Q: What is the target?

A: A DUF739 family protein from Dialister invisus, possibly just one domain of it. The binder is a nanobody, and both chains are numbered sequentially.

Q: These are the starting sequences.

Target: MVNLKKLNQSIIQSGVKKEYIAKELGITSQALYNKLKGKVEFKVSEVYNISKILRLTQEDITSIFFTQNVEFKSTKKVR

Nanobody: QVQLVESGGGSVQPGESLRLSCQASGRLSSFDDVAWYRQAPGKQRELVARIDRRGRTLYGDSAWGRFTISRDNTRNTVYLQMTSLNVEDTAVYYCNGGRRDKVFGFFWKRYWGRGTQVTVSS

Predicted structure:
Amino acid sequence: MVNLKKLNQSIIQSGVKKEYIAKELGITSQALYNKLKGKVEFKVSEVYNISKILRLTQEDITSIFFTQNVEFKSTKKVR
Amino acid sequence: QVQLVESGGGSVQPGESLRLSCQASGRLSSFDDVAWYRQAPGKQRELVARIDRRGRTLYGDSAWGRFTISRDNTRNTVYLQMTSLNVEDTAVYYCNGGRRDKVFGFFWKRYWGRGTQVTVSS
Repeated sequence: MVNLKKLNQSIIQSGVKKEYIAKELGITSQALYNKLKGKVEFKVSEVYNISKILRLTQEDITSIFFTQNVEFKSTKKVR
Repeated sequence: QVQLVESGGGSVQPGESLRLSCQASGRLSSFDDVAWYRQAPGKQRELVARIDRRGRTLYGDSAWGRFTISRDNTRNTVYLQMTSLNVEDTAVYYCNGGRRDKVFGFFWKRYWGRGTQVTVSS
């Protein structure tokens, strides 16, 4: 599941224009828009390339692209 | 542990200039790029300017035409020359050093300074 809020924040912080991102991914601006709205999933190759474009850290990539919904902590808390 | 230390912030009036400095504890040349970011109250942190190993620059919309990033490897320092400052430039300015992963090349390690305050008021 993609954390689209964090992804959009990363785009804003990067200073990179969405038009440039779409061009580098080999997709239209509308296709990128649909992916950023969650209407269409990102391909693995697109995750790889957008991470390079935005200069994402490993922590960024994990939190944006490889986050599951936060599991409510195991029903019993650690001692 | 790599440290980046910003200096040169302060209070100025609209129209004035400031020069920020960012000094690295290690070799500045160990970074693939060095950048300035800023964060104004209530706003997201945004890119101001970035310079890579080859001297290529990228400027954010807020900095275009008024700010200049430069690198001095002999002084181990990156500068941000800010001119024609206005109240909207009031923010904490952060230095950031980036290194690309050498094996896969798609993720970065980022190293942040603690920031320096710039305040523009009349």

Where do they meet?

A: On a patch of helices and loops around target R55, which forms a salt bridge with binder D33. The binder's CDR3 loop covers target Y48, K52 and R55 to Q58, while its framework meets target Q9, Q13, S14 and K17. All structures and binding effects here are computed predictions, not measurements.

Q: Do the binder replacements D to Y at position 33, F to L at 106 and R to D at 110 compromise recognition?

A: Yes, predicted recognition suffers, and no reliable pose emerges. The mutant gives up the salt bridge to target R55 and an aromatic ring resting against target Y48, K52 and I61. Either could matter.

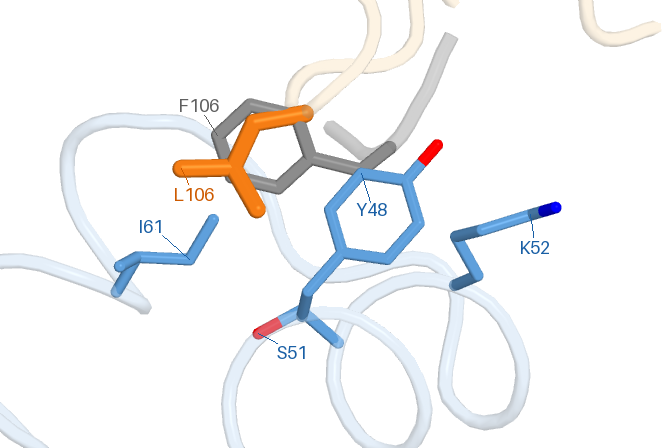
F to L at position 106 near target Y48, K52 and I61, with the old side chain gray, the new orange and target residues blue. Only one of the repeated predictions is pictured each time, with dashes for its possible hydrogen bonds; the text follows the consensus of the predictions, so the two can differ.

Q: With R to K at position 50, F to M at 104 and F to V at 107, is the binder less sticky?

A: Yes, it is predicted to be, and its placement is uncertain. Binder R50 lay against target R55, and F107 against target Q58, while F104 only grazed the target. Smaller side chains may cover these surfaces less well.

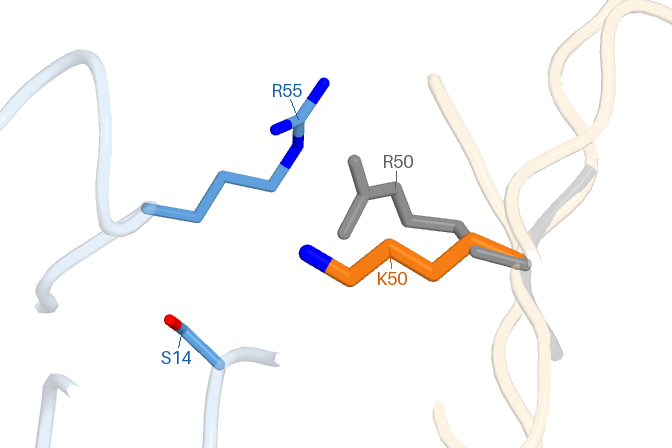
R to K at position 50, laid onto the earlier pose, near target S14 and R55.

Q: Do D to T at position 33, R to V at 50 and R to G at 110 reduce the hold?

A: Yes, the modelled hold weakens, with no dependable pose. Threonine cannot form the salt bridge to target R55, and glycine has no side chain to lay on target T57. Any relief from removing positive charge apparently fails to compensate.

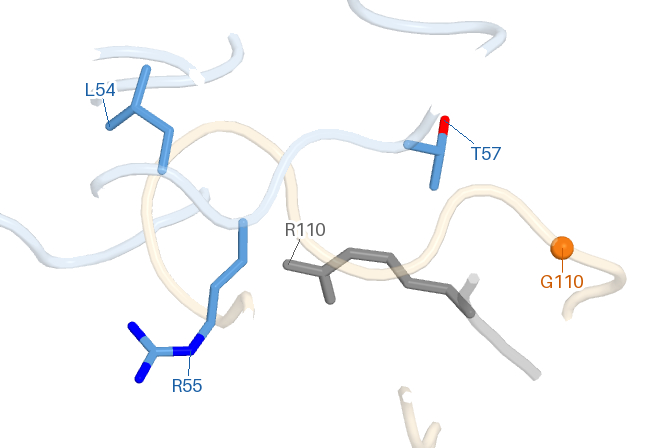
R to G at position 110, laid onto the earlier pose, near target R55 and T57.

Q: Would W to Y at position 108 outcompete the current lead, still the starting design?

A: Plausibly not; they look evenly matched in prediction, so the lead stays. Like tryptophan, tyrosine rests on target R55 and keeps a backbone hydrogen bond with target L56.

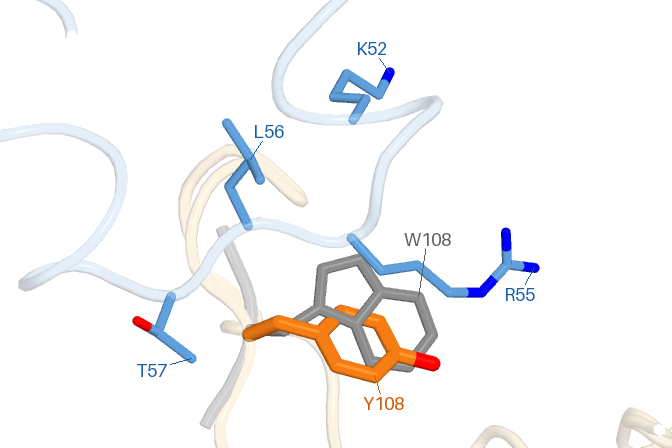
W to Y at position 108, near target K52, R55 and L56.

Q: Tell me if W to A at position 108 compromises binding.

A: Yes, predicted binding declines, and the pose becomes unreliable. Alanine keeps the backbone but has no ring, suggesting that a broad face against target R55 matters.

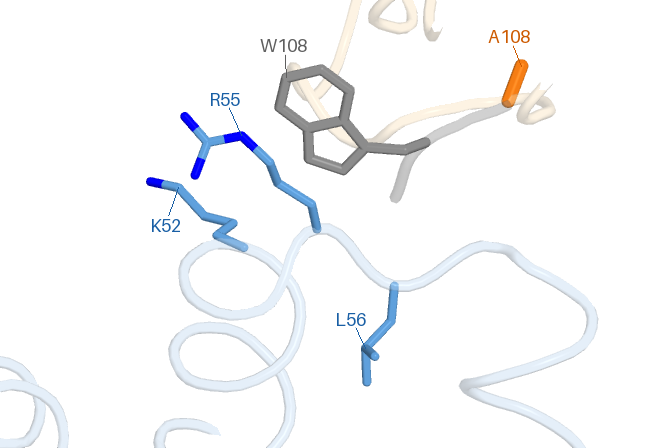
W to A at position 108, laid onto the earlier pose, near target R55 and L56.

Q: Would R to Q at position 110 be worth keeping?

A: Yes, predicted binding improves, and this becomes the current lead. Glutamine still contacts target T57 and adds a hydrogen bond to the backbone of target R55. Binder Y37 also gains a hydrogen bond to that arginine. A neutral donor probably suits this positive neighbourhood better.

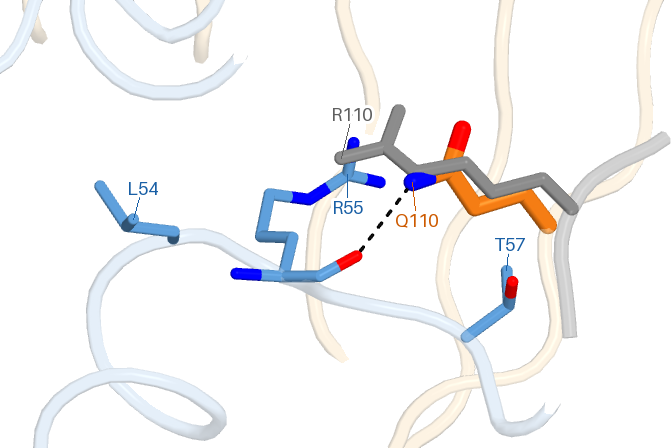
R to Q at position 110, near target R55 and T57.

Q: Do G to W at position 97, F to D at 106 and W to A at 108 compromise recognition?

A: Yes, severely in the prediction, leaving no trustworthy pose. Two rings that covered target Y48, K52, R55, L56 and I61 disappear, and the new tryptophan may crowd target R55.

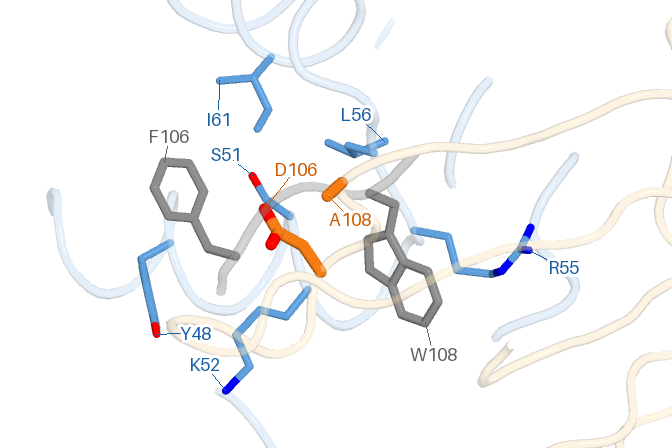
F to D at position 106 and W to A at 108, laid onto the earlier pose, near target Y48, R55 and I61.

Q: With R to Q at position 100, is the binder less sticky?

A: No, it is predicted to be about equally sticky, and the lead stays. Arginine sat near the like-charged target K52, which glutamine merely brushes. That repulsion seems to cost little.

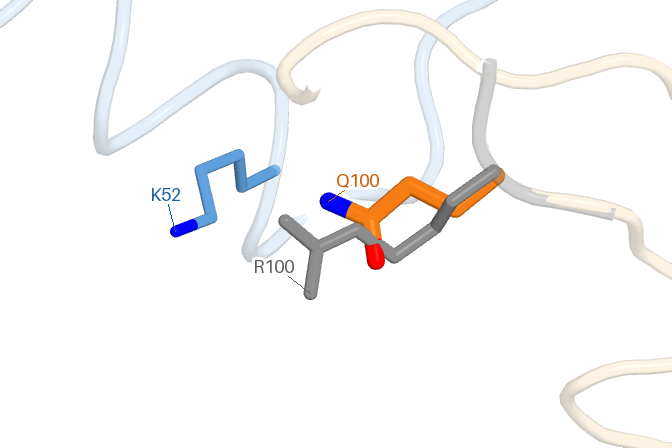
R to Q at position 100, near target K52.

Q: Do R to H at position 100, F to Y at 107 and W to R at 108 reduce the hold?

A: Yes, the modelled hold drops sharply, and the pose is in doubt. Binder F107 had contacted target Q58 and I61. Arginine at 108 would put positive charge beside target K52 and R55, a plausible but unisolated cause.

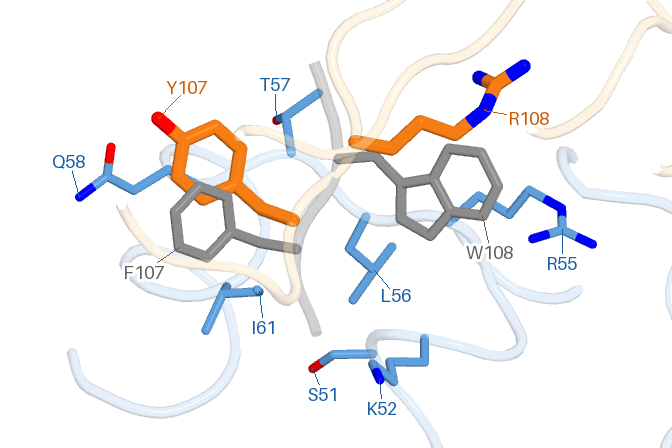
W to R at position 108 and F to Y at 107, near target K52, R55 and Q58.

Q: Would R to G at position 50, F to V at 104 and W to Y at 108 outcompete the current lead?

A: No, the mutant is predicted to lose heavily, without a settled pose. Tyrosine was tolerated earlier, so losing binder R50 against target R55 is a suspect. However, in this lead W108 also hydrogen-bonds to the backbone of target K52, which tyrosine might not do.

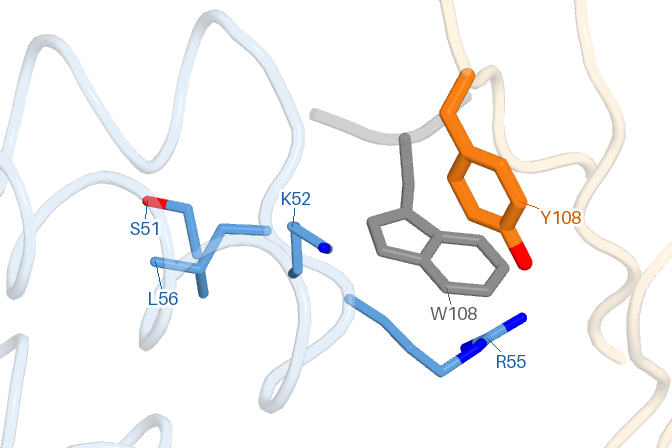
W to Y at position 108, laid onto the earlier pose, near target K52, R55 and L56.

Q: Tell me if F to L at position 31, R to Q at 100 and W to F at 108 compromise binding.

A: Yes, computed binding weakens. Binder position 31 makes no lasting contact either way. Phenylalanine at 108 still covers target R55 but cannot hydrogen-bond through its ring to target K52. Despite small gains elsewhere, binder L47 loses its contacts with target Q13 and S14.

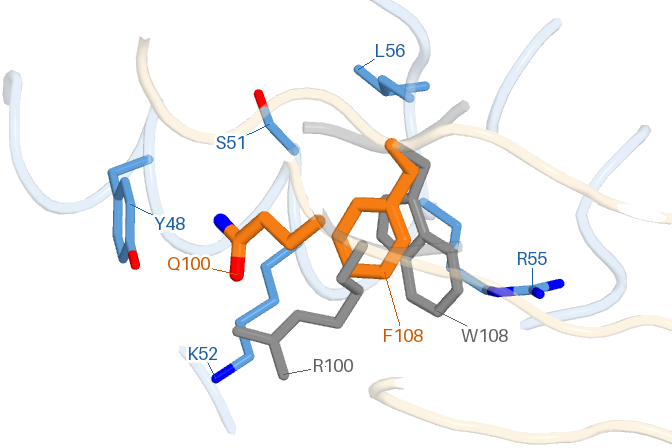
W to F at position 108 and R to Q at 100, near target Y48, K52 and R55.

Q: Would D to H at position 33, F to D at 107 and W to Y at 108 be worth keeping?

A: No, predicted binding falls steeply, with no convincing pose. Target R55 loses its acidic partner, and a charged group replaces the ring against target Q58 and I61. Both could contribute.

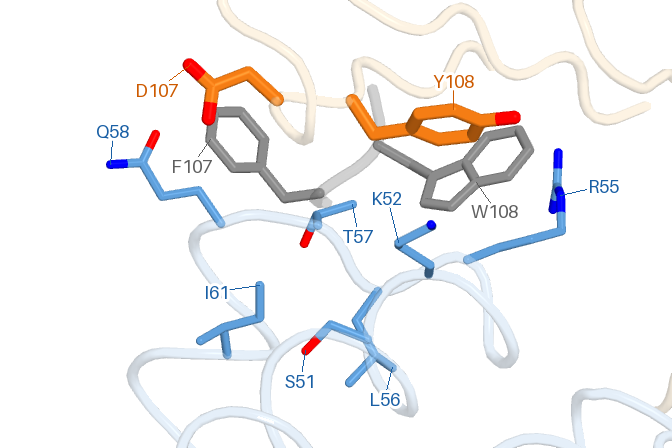
W to Y at position 108 and F to D at 107, laid onto the earlier pose, near target R55, Q58 and I61.

Q: Does N to E at position 96 compromise recognition?

A: Yes, predicted recognition worsens, and placement becomes uncertain. Binder N96 hydrogen-bonded to target R55. Glutamate offers a complementary charge, but may be too long for this spot.

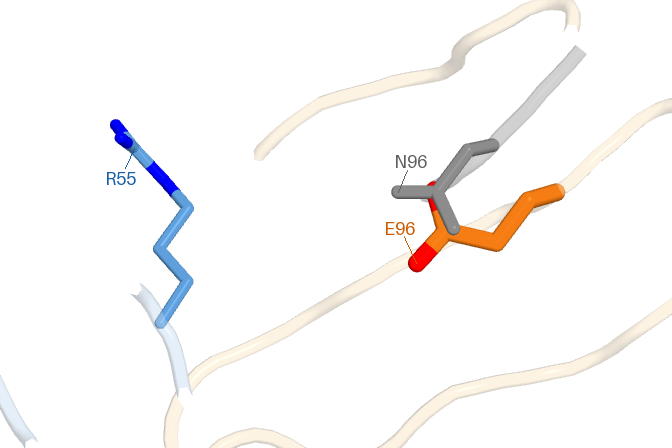
N to E at position 96, near target R55.

Q: With G to Q at position 97, G to T at 105 and Q to P at 110, is the binder less sticky?

A: Yes, the prediction is less sticky, with no clear pose. Proline cannot donate glutamine's hydrogen bond to target R55. Replacing two glycines that skimmed the target may also constrain CDR3.

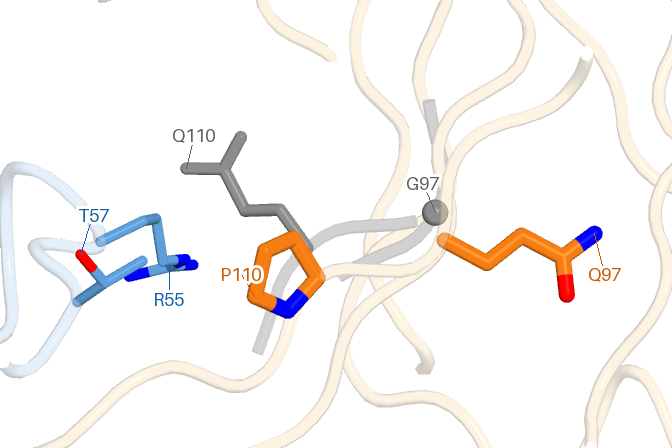
Q to P at position 110 and G to Q at 97, near target R55 and T57.

Q: Do R to Q at position 100, G to D at 105 and F to L at 107 reduce the hold?

A: No, the modelled hold becomes much firmer, making this the current lead. Where glycine hardly reached the target, D105 forms a salt bridge with target K52 and a hydrogen bond to target Y48. Binder L107 keeps contact with target Q58 but not I61. Since Q100 alone changed little, the salt bridge is an appealing explanation, though it is not isolated.

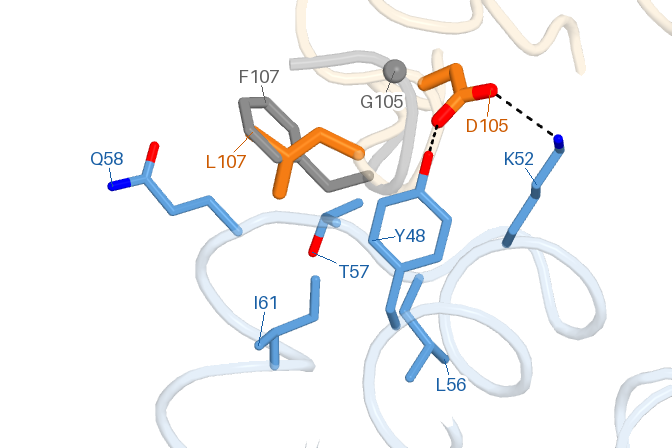
F to L at position 107 and G to D at 105, near target Y48, K52 and Q58.

Q: Would G to A at position 98, D to N at 101 and L to I at 107 outcompete the current lead?

A: Yes, the mutant is predicted to win, and it takes the lead. Binder positions 98 and 101 make no persistent contact, and I107 meets target Q58 as leucine did. Binder W108 regains packing against target L56, while D105 loses its hydrogen bond to target Y48. These contacts do not clearly explain the gain.

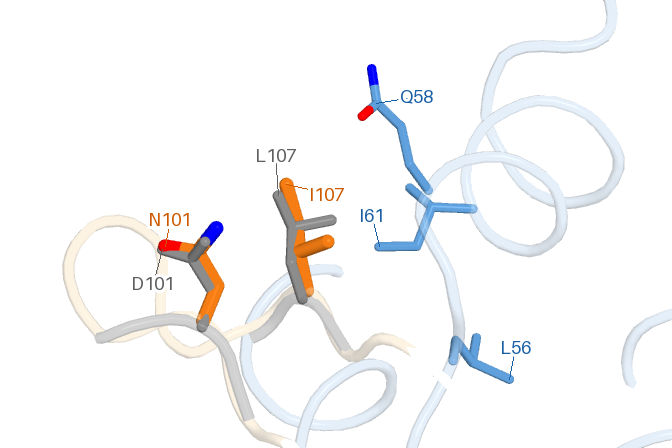
L to I at position 107 and D to N at 101, near target L56, Q58 and I61.

Q: Which design is best overall?

A: That last mutant, carrying A98, Q100, N101, D105, I107 and Q110. It has a confidently modelled interface and is predicted to bind far better than the start.

Final sequence: QVQLVESGGGSVQPGESLRLSCQASGRLSSFDDVAWYRQAPGKQRELVARIDRRGRTLYGDSAWGRFTISRDNTRNTVYLQMTSLNVEDTAVYYCNGARQNKVFDFIWKQYWGRGTQVTVSS

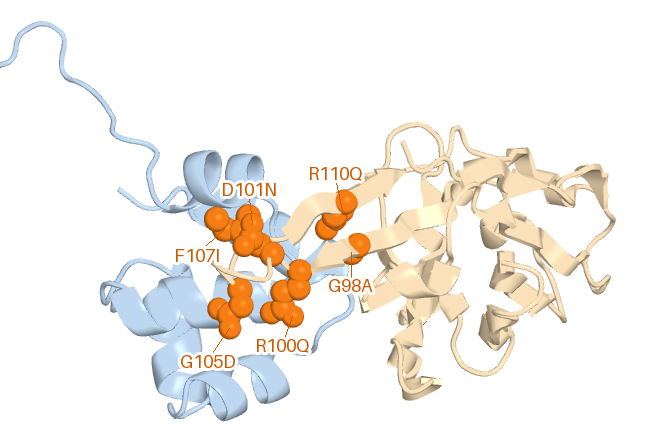
The final complex, with the target pale blue, the binder pale orange and side chains that differ from the start as orange spheres.

Q: What does this target want from a binder?

A: The predictions favor surrounding target R55 with an acid at binder position 33, a broad aromatic ring at 108 and a neutral hydrogen-bond donor at 110. The best design also sets D105 against target K52, F106 against target Y48 and I61, and an aliphatic side chain at 107 against target Q58. In its framework, L47 bonds to the backbone of target Q13, and D61 pairs with target K17.

The predictions disfavor alanine at binder position 108 and glutamate at 96, so an acid near target R55 is not automatically helpful. They also argue against replacing binder D33, R50 or F106, or putting a charge at 107 or 108, though that evidence comes only from combined replacements.